# Tuning a nanobody against a bacterial DUF5615 domain-containing protein

The surface covered by this nanobody ran across several strands of its target, a bacterial DUF5615 domain-containing protein, and took in neighbouring helices and the C-terminal tail. It mixed hydrophobic patches with exposed arginines. All structures and effects described here were computed, and none was confirmed by experiment.

Target sequence: MKALLDMPVSVVLLDVLRTYGYEGVHAYQIGKERAPDRELLEIARREERVIITADLDFPRLLVLSGAEKPGVILFRGGNYSDREMSRLLERVLEEVPPDILECSICVVDRKRIRITRLPVGHKSR

Starting nanobody: EVQLVESGGGVVQPGGSLRLSCAASGFTVDDAVMYWYRQAAGIERELIATIFDEELKVYVDSVKGRFTISRDNSENTMYLQMNSLRAEDTGLYYCARDPGDYDNDKYWGQGTLVTVSS

Computed backbone of the complex, before any changes:
């Protein structure tokens, strides 16, 4: 699994990813600190990266577009410290297979992890 | 056991309103990502609204501004308020929730029929 962290989440999460053998980049590291969300989505889709964010626009854009990727890990439920975000991400990486994270919106808060497979508008038989 | 039961469908004139209910059992509606789908005759089900939480609700363009998704924990029920109904809104309306594992199958209700006709 490869990840792209947007500006509001801490660079310390890169260390968490590394512990699980995963690669990550932060938007700051690639000169995208001011990039609009659509641009970050396109970079993540093209580079096959899971977006790690607290920004509600990413899941909204994915639902509306019917996209199959990128996957998103979305922090909800608070204004988390670096330690708290690290614990939440560790729980996600421990509990959810990388194959699922790459094709899902994964919503995490202190209570639970909720998974929605992409595309969200997947047609039912 | 997870169960979803839709109700509130009926016949209404264009421009009218209906409120659909999705009564849930076996889980708390606030703990799941939940959905409304609709199915017109001869067409596959289409997603029309998603509720992640009270701050994150997503609607397809065809219903945005006319339909509102909501939940009430005290009744363990999800709602779809449908205003300014049009003939093209006619169809079978389903609520759904994610399975709670990593499967792509959803838990579905049986559907409730909405007919918009003059």
């Amino acid at each position: 699994m490869k990840a792209l962290l947007d500006m509001p989440v801490s660079v310390v999460l890169l260390d968490v990813l590394r512990t699980y053998g995963y690669e990550g980049v932060h938007a700051y590291q690639i000169g995208k600190e001011r990039a609009p969300d659509r641009e970050l989505l396109e970079i993540a889709r093209r580079e096959e990266r899971v977006i790690i964010t607290a920004d509600l626009d990413f899941p909204r854009l994915l639902v509306l577009s019917g996209a199959e990727k990128p996957g998103v890990i979305l922090f909800r439920g608070g204004n988390y410290s670096d330690r708290e975000m690290s614990r939440l991400l560790e729980r996600v990486l421990e509990e959810v297979p990388p194959d699922i994270l790459e094709c899902s919106i994964c919503v995490v808060d202190r209570k639970r992890i909720r998974i929605t497979r992409l595309p969200v508008g997947h047609k039912s038989r | 056991e997870v169960q979803l039961v839709e109700s509130g469908g009926g016949v209404v004139q264009p421009g009218g309103s209906l409120r659909l209910s999705c009564a849930a059992s076996g889980f708390t509606v606030d703990d799941a990502v939940m959905y409304w789908y609709r199915q017109a005759a001869g067409i596959e089900r289409e997603l029309i609204a998603t509720i992640f939480d009270e701050e994150l609700k997503v609607y397809v363009d065809s219903v945005k501004g006319r339909f509102t998704i909501s939940r009430d924990n005290s009744e363990n029920t999800m709602y779809l308020q449908m205003n300014s109904l049009r003939a093209e809104d006619t169809g079978l309306y389903y609520c759904a929730r994610d399975p709670g594992d990593y499967d792509n199958d959803k838990y579905w209700g049986q559907g409730t029929l909405v007919t918009v006709s003059s």

Numbering is sequential along each chain and follows no antibody scheme. Residues belong to the binder unless identified as the target's.

In the starting model, CDR2 laid F52, L56 and V58 against a patch around target P59, V63 and I105, while D53 and E55 paired with target R76. CDR1 met target R112 and T116, CDR3 reached from target I100 to R117, and the framework held the tail. Each step was made on, and compared with, the parent sequence, meaning the best design up to that point.

## CDR3 beside the target's C-terminal strand

Step 1, N104R, made predicted binding stronger and gave a new parent sequence. The asparagine had rested against target R117, whereas the arginine found no steady partner. K106 gained a hydrogen bond to the backbone of target H122, but Y35, Y37 and D98 lost theirs to the target, so the contacts did not readily explain the gain.

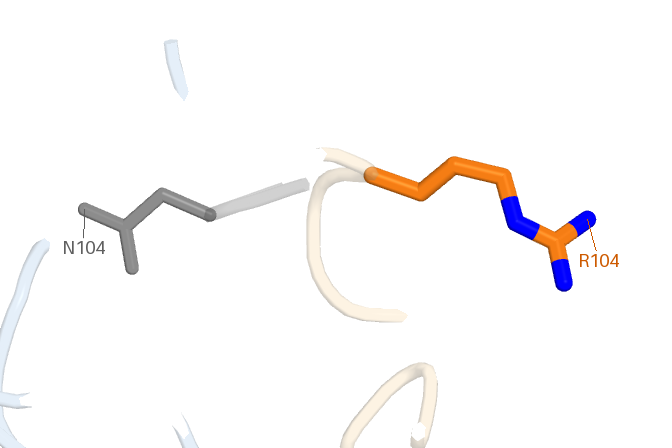
N104R is shown with the old binder laid onto the new pose, the old side chain gray and the new one orange, and no target residue (otherwise blue) near enough to draw. In every panel, a dashed line is a polar contact in that particular model; the text counts only contacts that most of the models share.

With P99A in step 2, predicted binding hardly moved, and proline stayed. Neither side chain engaged the target steadily. Some contacts shifted, with V33 settling against target T116 as D98 drew away, but the proline ring appeared dispensable.

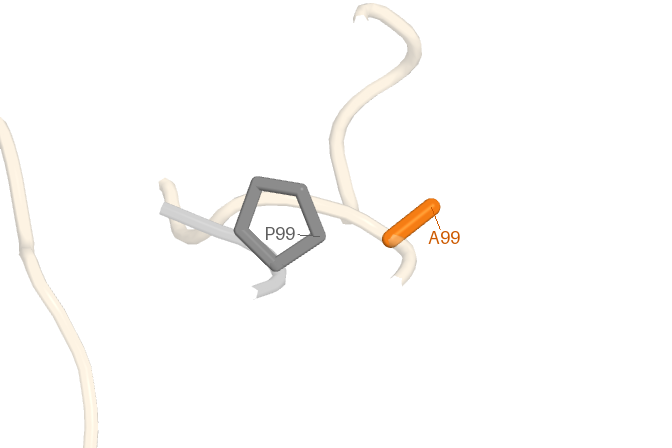
P99A is shown with no target residue close enough to draw.

Step 3 combined D98L/D103Y and was expected to hurt binding badly. Leucine lay against target T116 as aspartate had, and position 103 exchanged a glancing contact with target R117 for packing against target I100. K106 lost its bond to target H122. Removing acidic residues near an arginine-rich surface may have outweighed the new packing, though neither edit could be blamed alone.

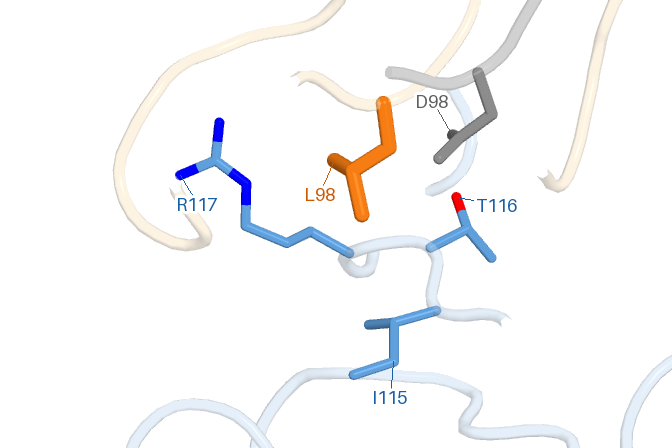
D98L is shown beside target I115, T116 and R117.

## CDR1 at the start of that strand

D30E, in step 4, left predicted binding about level and was not kept. Aspartate had made a backbone hydrogen bond with target R112, while the longer glutamate only grazed target R112 and R114. With the negative charge preserved, that bond seemed to matter little.

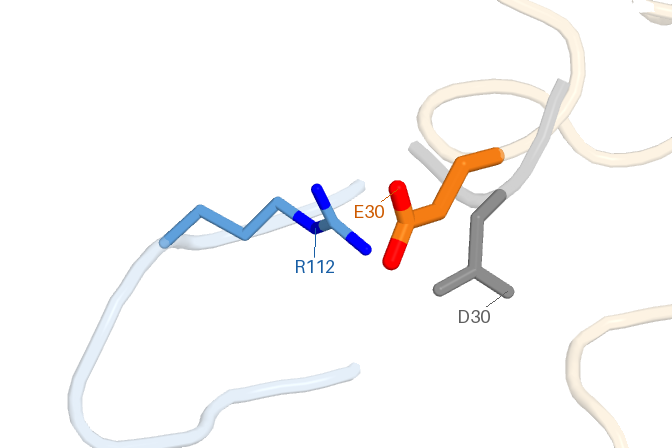
D30E is shown beside target R112.

## CDR3 between helix, strand and tail

Predicted binding was weaker after step 5, D98G. Glycine gave up the packing against target T116 and only brushed target I115, while Y102 and K106 lost hydrogen bonds to the backbones of target E95 and H122. The aspartate may have helped position the whole loop, which a flexible residue without a side chain would do poorly.

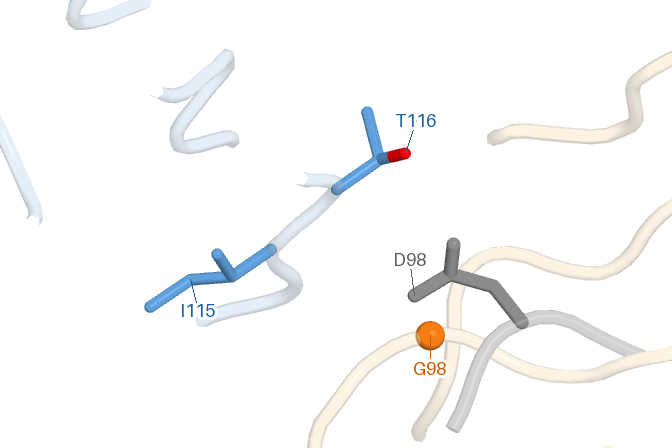
D98G is shown with target I115 and T116.

Step 6 introduced D105R, which was expected to hurt. Aspartate had formed a salt bridge with target R125, and arginine made no lasting contact. Besides removing that attraction, the reversal put a positive charge near a basic tail, where repulsion was plausible.

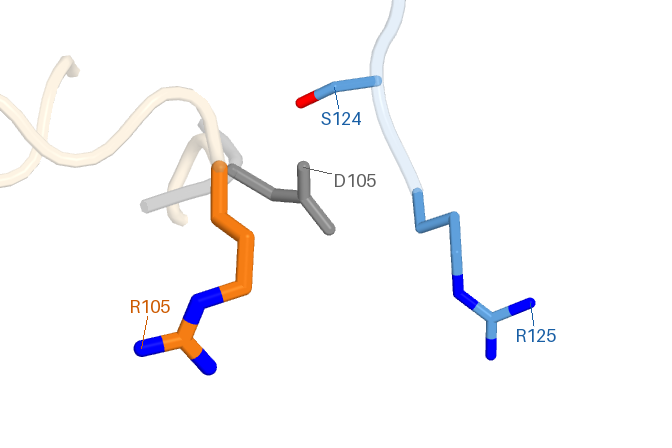
D105R is shown with target S124 and R125.

In step 7, Y102P/D105N weakened predicted binding. Tyrosine had lain against target P97 and I100, hydrogen-bonded to the backbone of target E95 and made a backbone bond with target R117. Proline, which is smaller and has no backbone NH to donate, kept only the contact with target I100. Asparagine at 105 also lost the salt bridge to target R125, so the cost could not be divided between the edits.

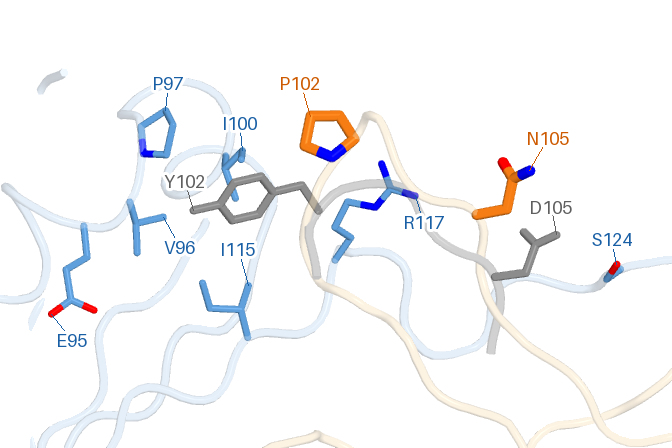
Y102P/D105N is shown with target E95, V96, P97, I100, I115, R117 and S124.

## The CDR2 patch and the CDR3 flank

L56Y, the edit in step 8, made predicted binding far weaker. The binder's leucine had nestled against target L56, P59 and R60. Tyrosine added hydrogen bonds to the backbone of that helix, but the salt bridges from E55 to target R76 and from E44 to target K123 disappeared. The bulky ring may have fitted only by displacing other parts of the interface.

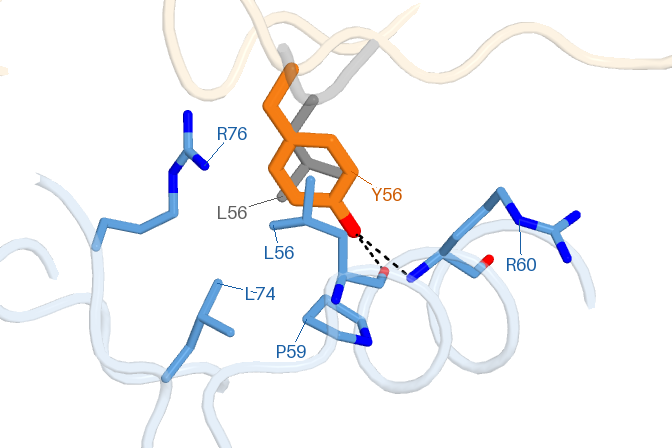
Binder L56Y is shown with target L56, P59, R60, L74 and R76.

Step 9 paired D98I/G100D, and predicted binding fell sharply. Isoleucine touched target R117 as well as T116, position 100 lost its faint contact with target I115, and Y102 lost its bond to target E95. Net charge was unchanged, which suggested that the placement of the acid, or the shape of the loop, mattered too.

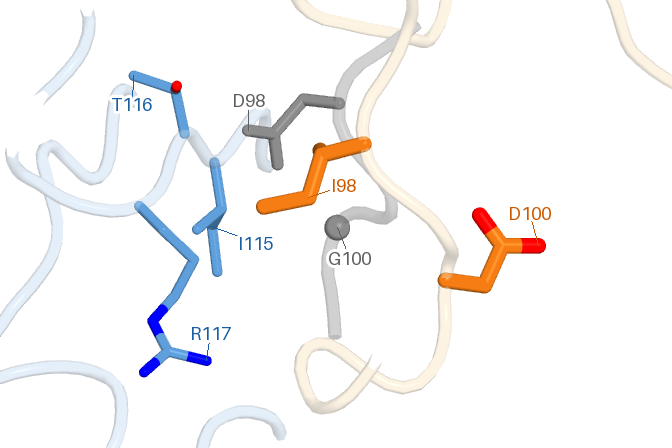
D98I/G100D is shown with target I115, T116 and R117, the old binder laid onto the new pose.

For F52Y/D101H in step 10, the prediction was much weaker binding. In the parent sequence, F52 sat against target V63 and I105, and D101 lightly met target R117. The edited binder could not be placed reliably, so its contacts were unknown. A hydroxyl in a hydrophobic patch and the loss of an acid were both possible causes.

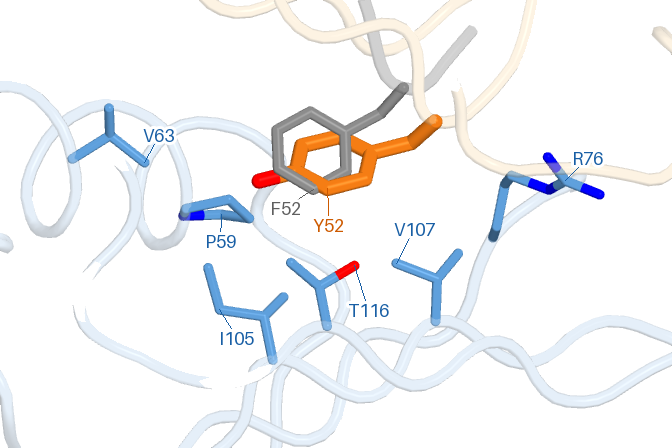
F52Y is shown with target P59, V63, R76, I105, V107 and T116.

Step 11, L56V/D98F, was expected to hurt. Valine kept its contact with target P59 but traded target L56 and R60 for L74 and R76. Phenylalanine spread across target I115, T116 and R117, where aspartate had met only T116. That broader coverage brought no net benefit, although either edit could have caused the loss.

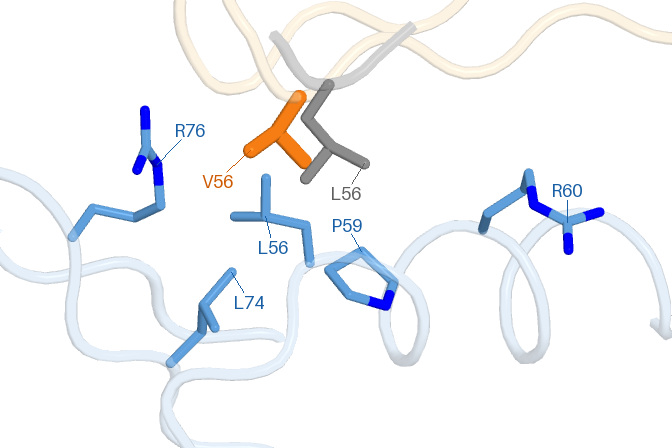
Binder L56V is shown with target L56, P59, R60, L74 and R76.

After F52I/D103S in step 12, predicted binding was essentially unchanged, and the parent sequence stood. Isoleucine retained the backbone hydrogen bond with target R114 but lost the packing against target V63 and I105. Serine skimmed target R117 much as aspartate had. The ring at 52 thus seemed replaceable here, perhaps because new contacts from V33 and Y35 to target T116 compensated.

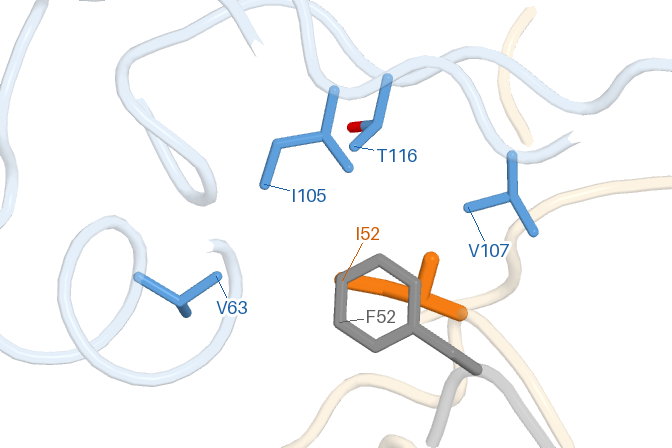
F52I is shown with target V63, I105, V107 and T116.

## CDR1 and CDR3 along the strand and its surroundings

Step 13, D105Y, was predicted to be neutral and was set aside. Tyrosine lost the salt bridge to target R125 and found no other steady partner. Because arginine had lost the same bridge and fared worse, its positive charge became the likelier explanation for step 6.

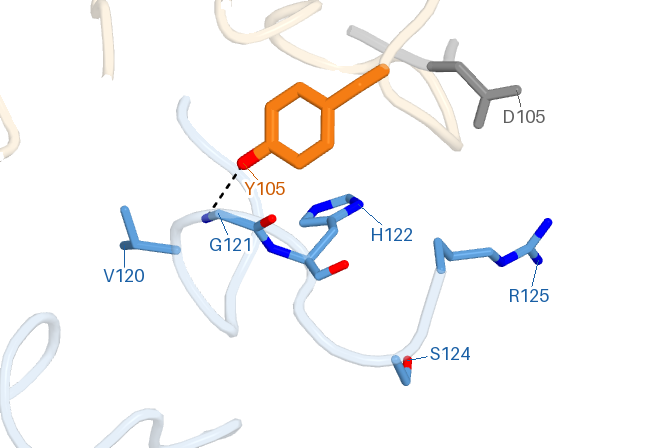
D105Y is shown with target V120, G121, H122, S124 and R125.

V33T/Y102L, in step 14, was expected to help, and both edits entered the parent sequence. Valine had only skirted target R114 and T116. Threonine, similar in size but carrying a hydroxyl, pressed against target T116 and hydrogen-bonded to it, while D30 and D31 gained backbone bonds with target R114. Leucine held none of the tyrosine's contacts steadily. A better-seated CDR1 may have outweighed that loss, but neither edit was tried alone.

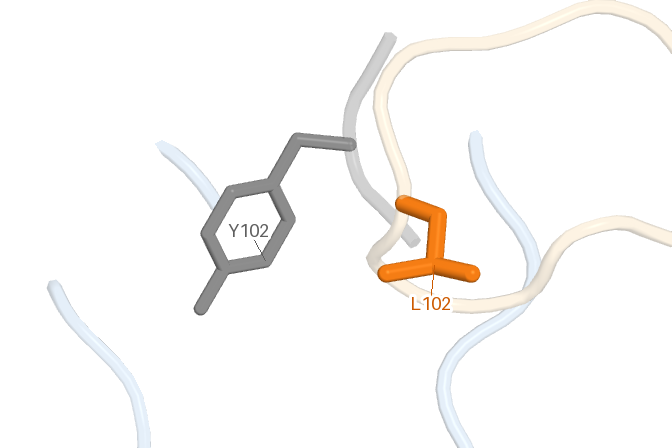
Y102L is shown with the old binder laid onto the new pose and no target residue close enough to draw.

Step 15 brought in D98L/K106H, and predicted binding was far weaker. Leucine made only marginal contacts where aspartate had rested on target T116. Lysine had lain against target G121 and bonded to the backbone of target K123, whereas the shorter histidine scarcely reached G121. Both strand and tail appeared less firmly held, and either edit may have contributed.

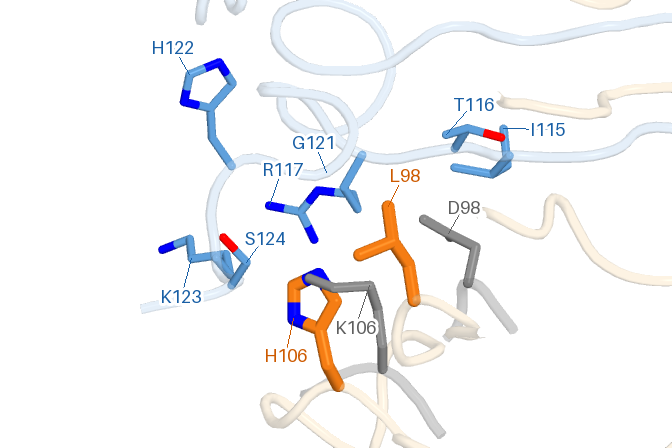
D98L/K106H is shown with target I115 to R117 and G121 to S124.

On its own in step 16, D103T was expected to hurt severely. Neither residue contacted the target steadily, so any explanation was indirect. L102 gained contact with target I100 and D98 bonded to target T116, but D30 and D31 lost their backbone bonds with target R114. The branched threonine may have reshaped CDR3 and shifted the binder.

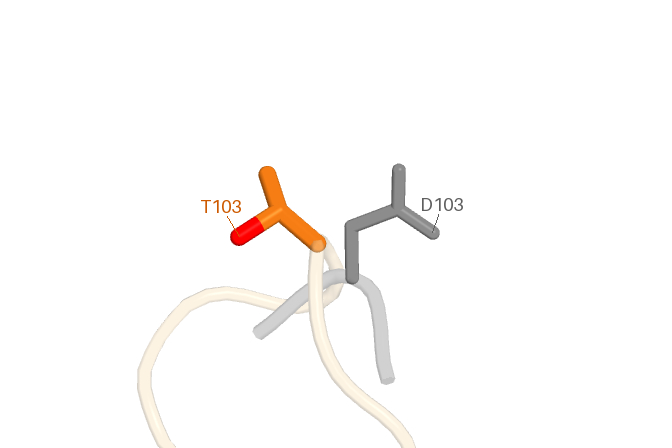
D103T is shown with no target residue near enough to draw.

Predicted binding dropped steeply with D30E/D101I in step 17. Isoleucine kept the backbone bond with target R117 and reached target I115, but sacrificed the salt bridge that D101 now made with that arginine. Positions 30 and 31 lost their backbone bonds with target R114. The earlier neutrality of D30E pointed toward D101I, though only tentatively, since the parent sequence had changed.

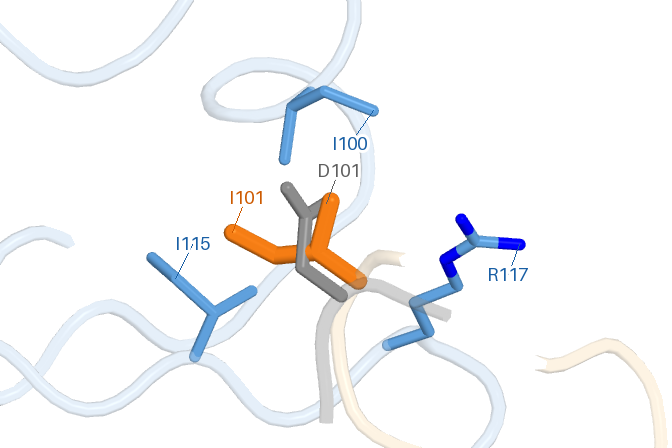
D101I is shown with target I100, I115 and R117.

Step 18, L102F/D103T, strengthened predicted binding, and both edits were kept. Where leucine had lacked a steady partner, phenylalanine settled among target V96, P97, I100 and I115 and made a backbone bond with target R117. Threonine at 103 only brushed that arginine, while T33 moved its hydrogen bond from target T116 to R114. Since D103T alone had fared so poorly on the same parent sequence, the turnaround was attributable to L102F, probably because its ring filled the hydrophobic patch. Whether threonine helped beside it remained untested.

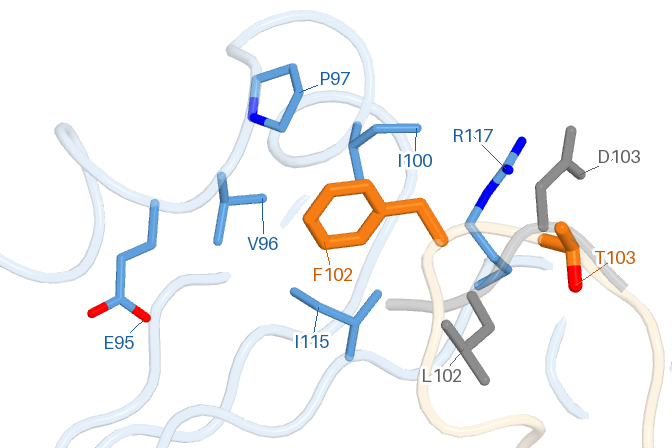
L102F/D103T is shown with target E95, V96, P97, I100, I115 and R117, the old binder laid onto the new pose.

## The whole interface

The best design overall carried V33T/Y102F/D103T/N104R relative to the start. Its predicted binding was far stronger, and its interface was modelled with confidence.

Final nanobody: EVQLVESGGGVVQPGGSLRLSCAASGFTVDDATMYWYRQAAGIERELIATIFDEELKVYVDSVKGRFTISRDNSENTMYLQMNSLRAEDTGLYYCARDPGDFTRDKYWGQGTLVTVSS

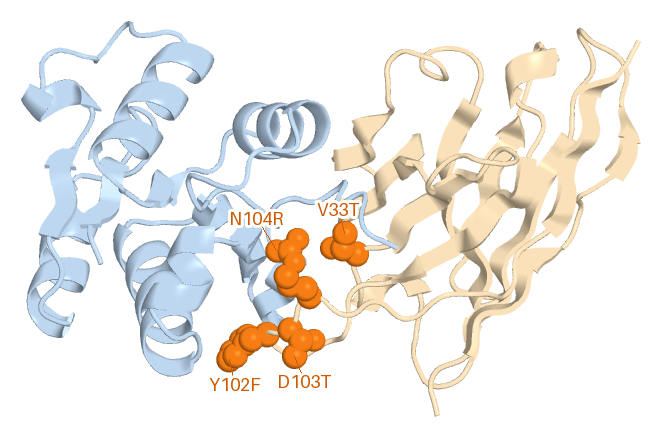
The final complex is shown with the target pale blue, the binder pale orange and the side chains that differ from the start as orange spheres.

The predictions favored hydrophobic side chains on the target's nonpolar patches, with acids facing its arginines. In CDR2, that meant leucine at 56, valine at 58 and a nonpolar residue at 52, with D53 and E55 paired to target R76. In CDR3, it meant phenylalanine at 102 against the patch around target I100, at least alongside T103.

Along the target's strand, the favored side chains were polar: D31 at target R112, T33 at target R114, and D98 at target T116. R104 ended up bonded to the backbone of target L118 despite the like charge of target R117 nearby, while Y35, Y37, E44 and L47 held the tail.

The predictions disfavored tyrosine at 56, arginine at 105, threonine at 103 beside L102, and every variant that replaced D98. Tyrosine at 52, proline at 102 and replacement of D101 or K106 also called for caution, though these were seen only in paired edits.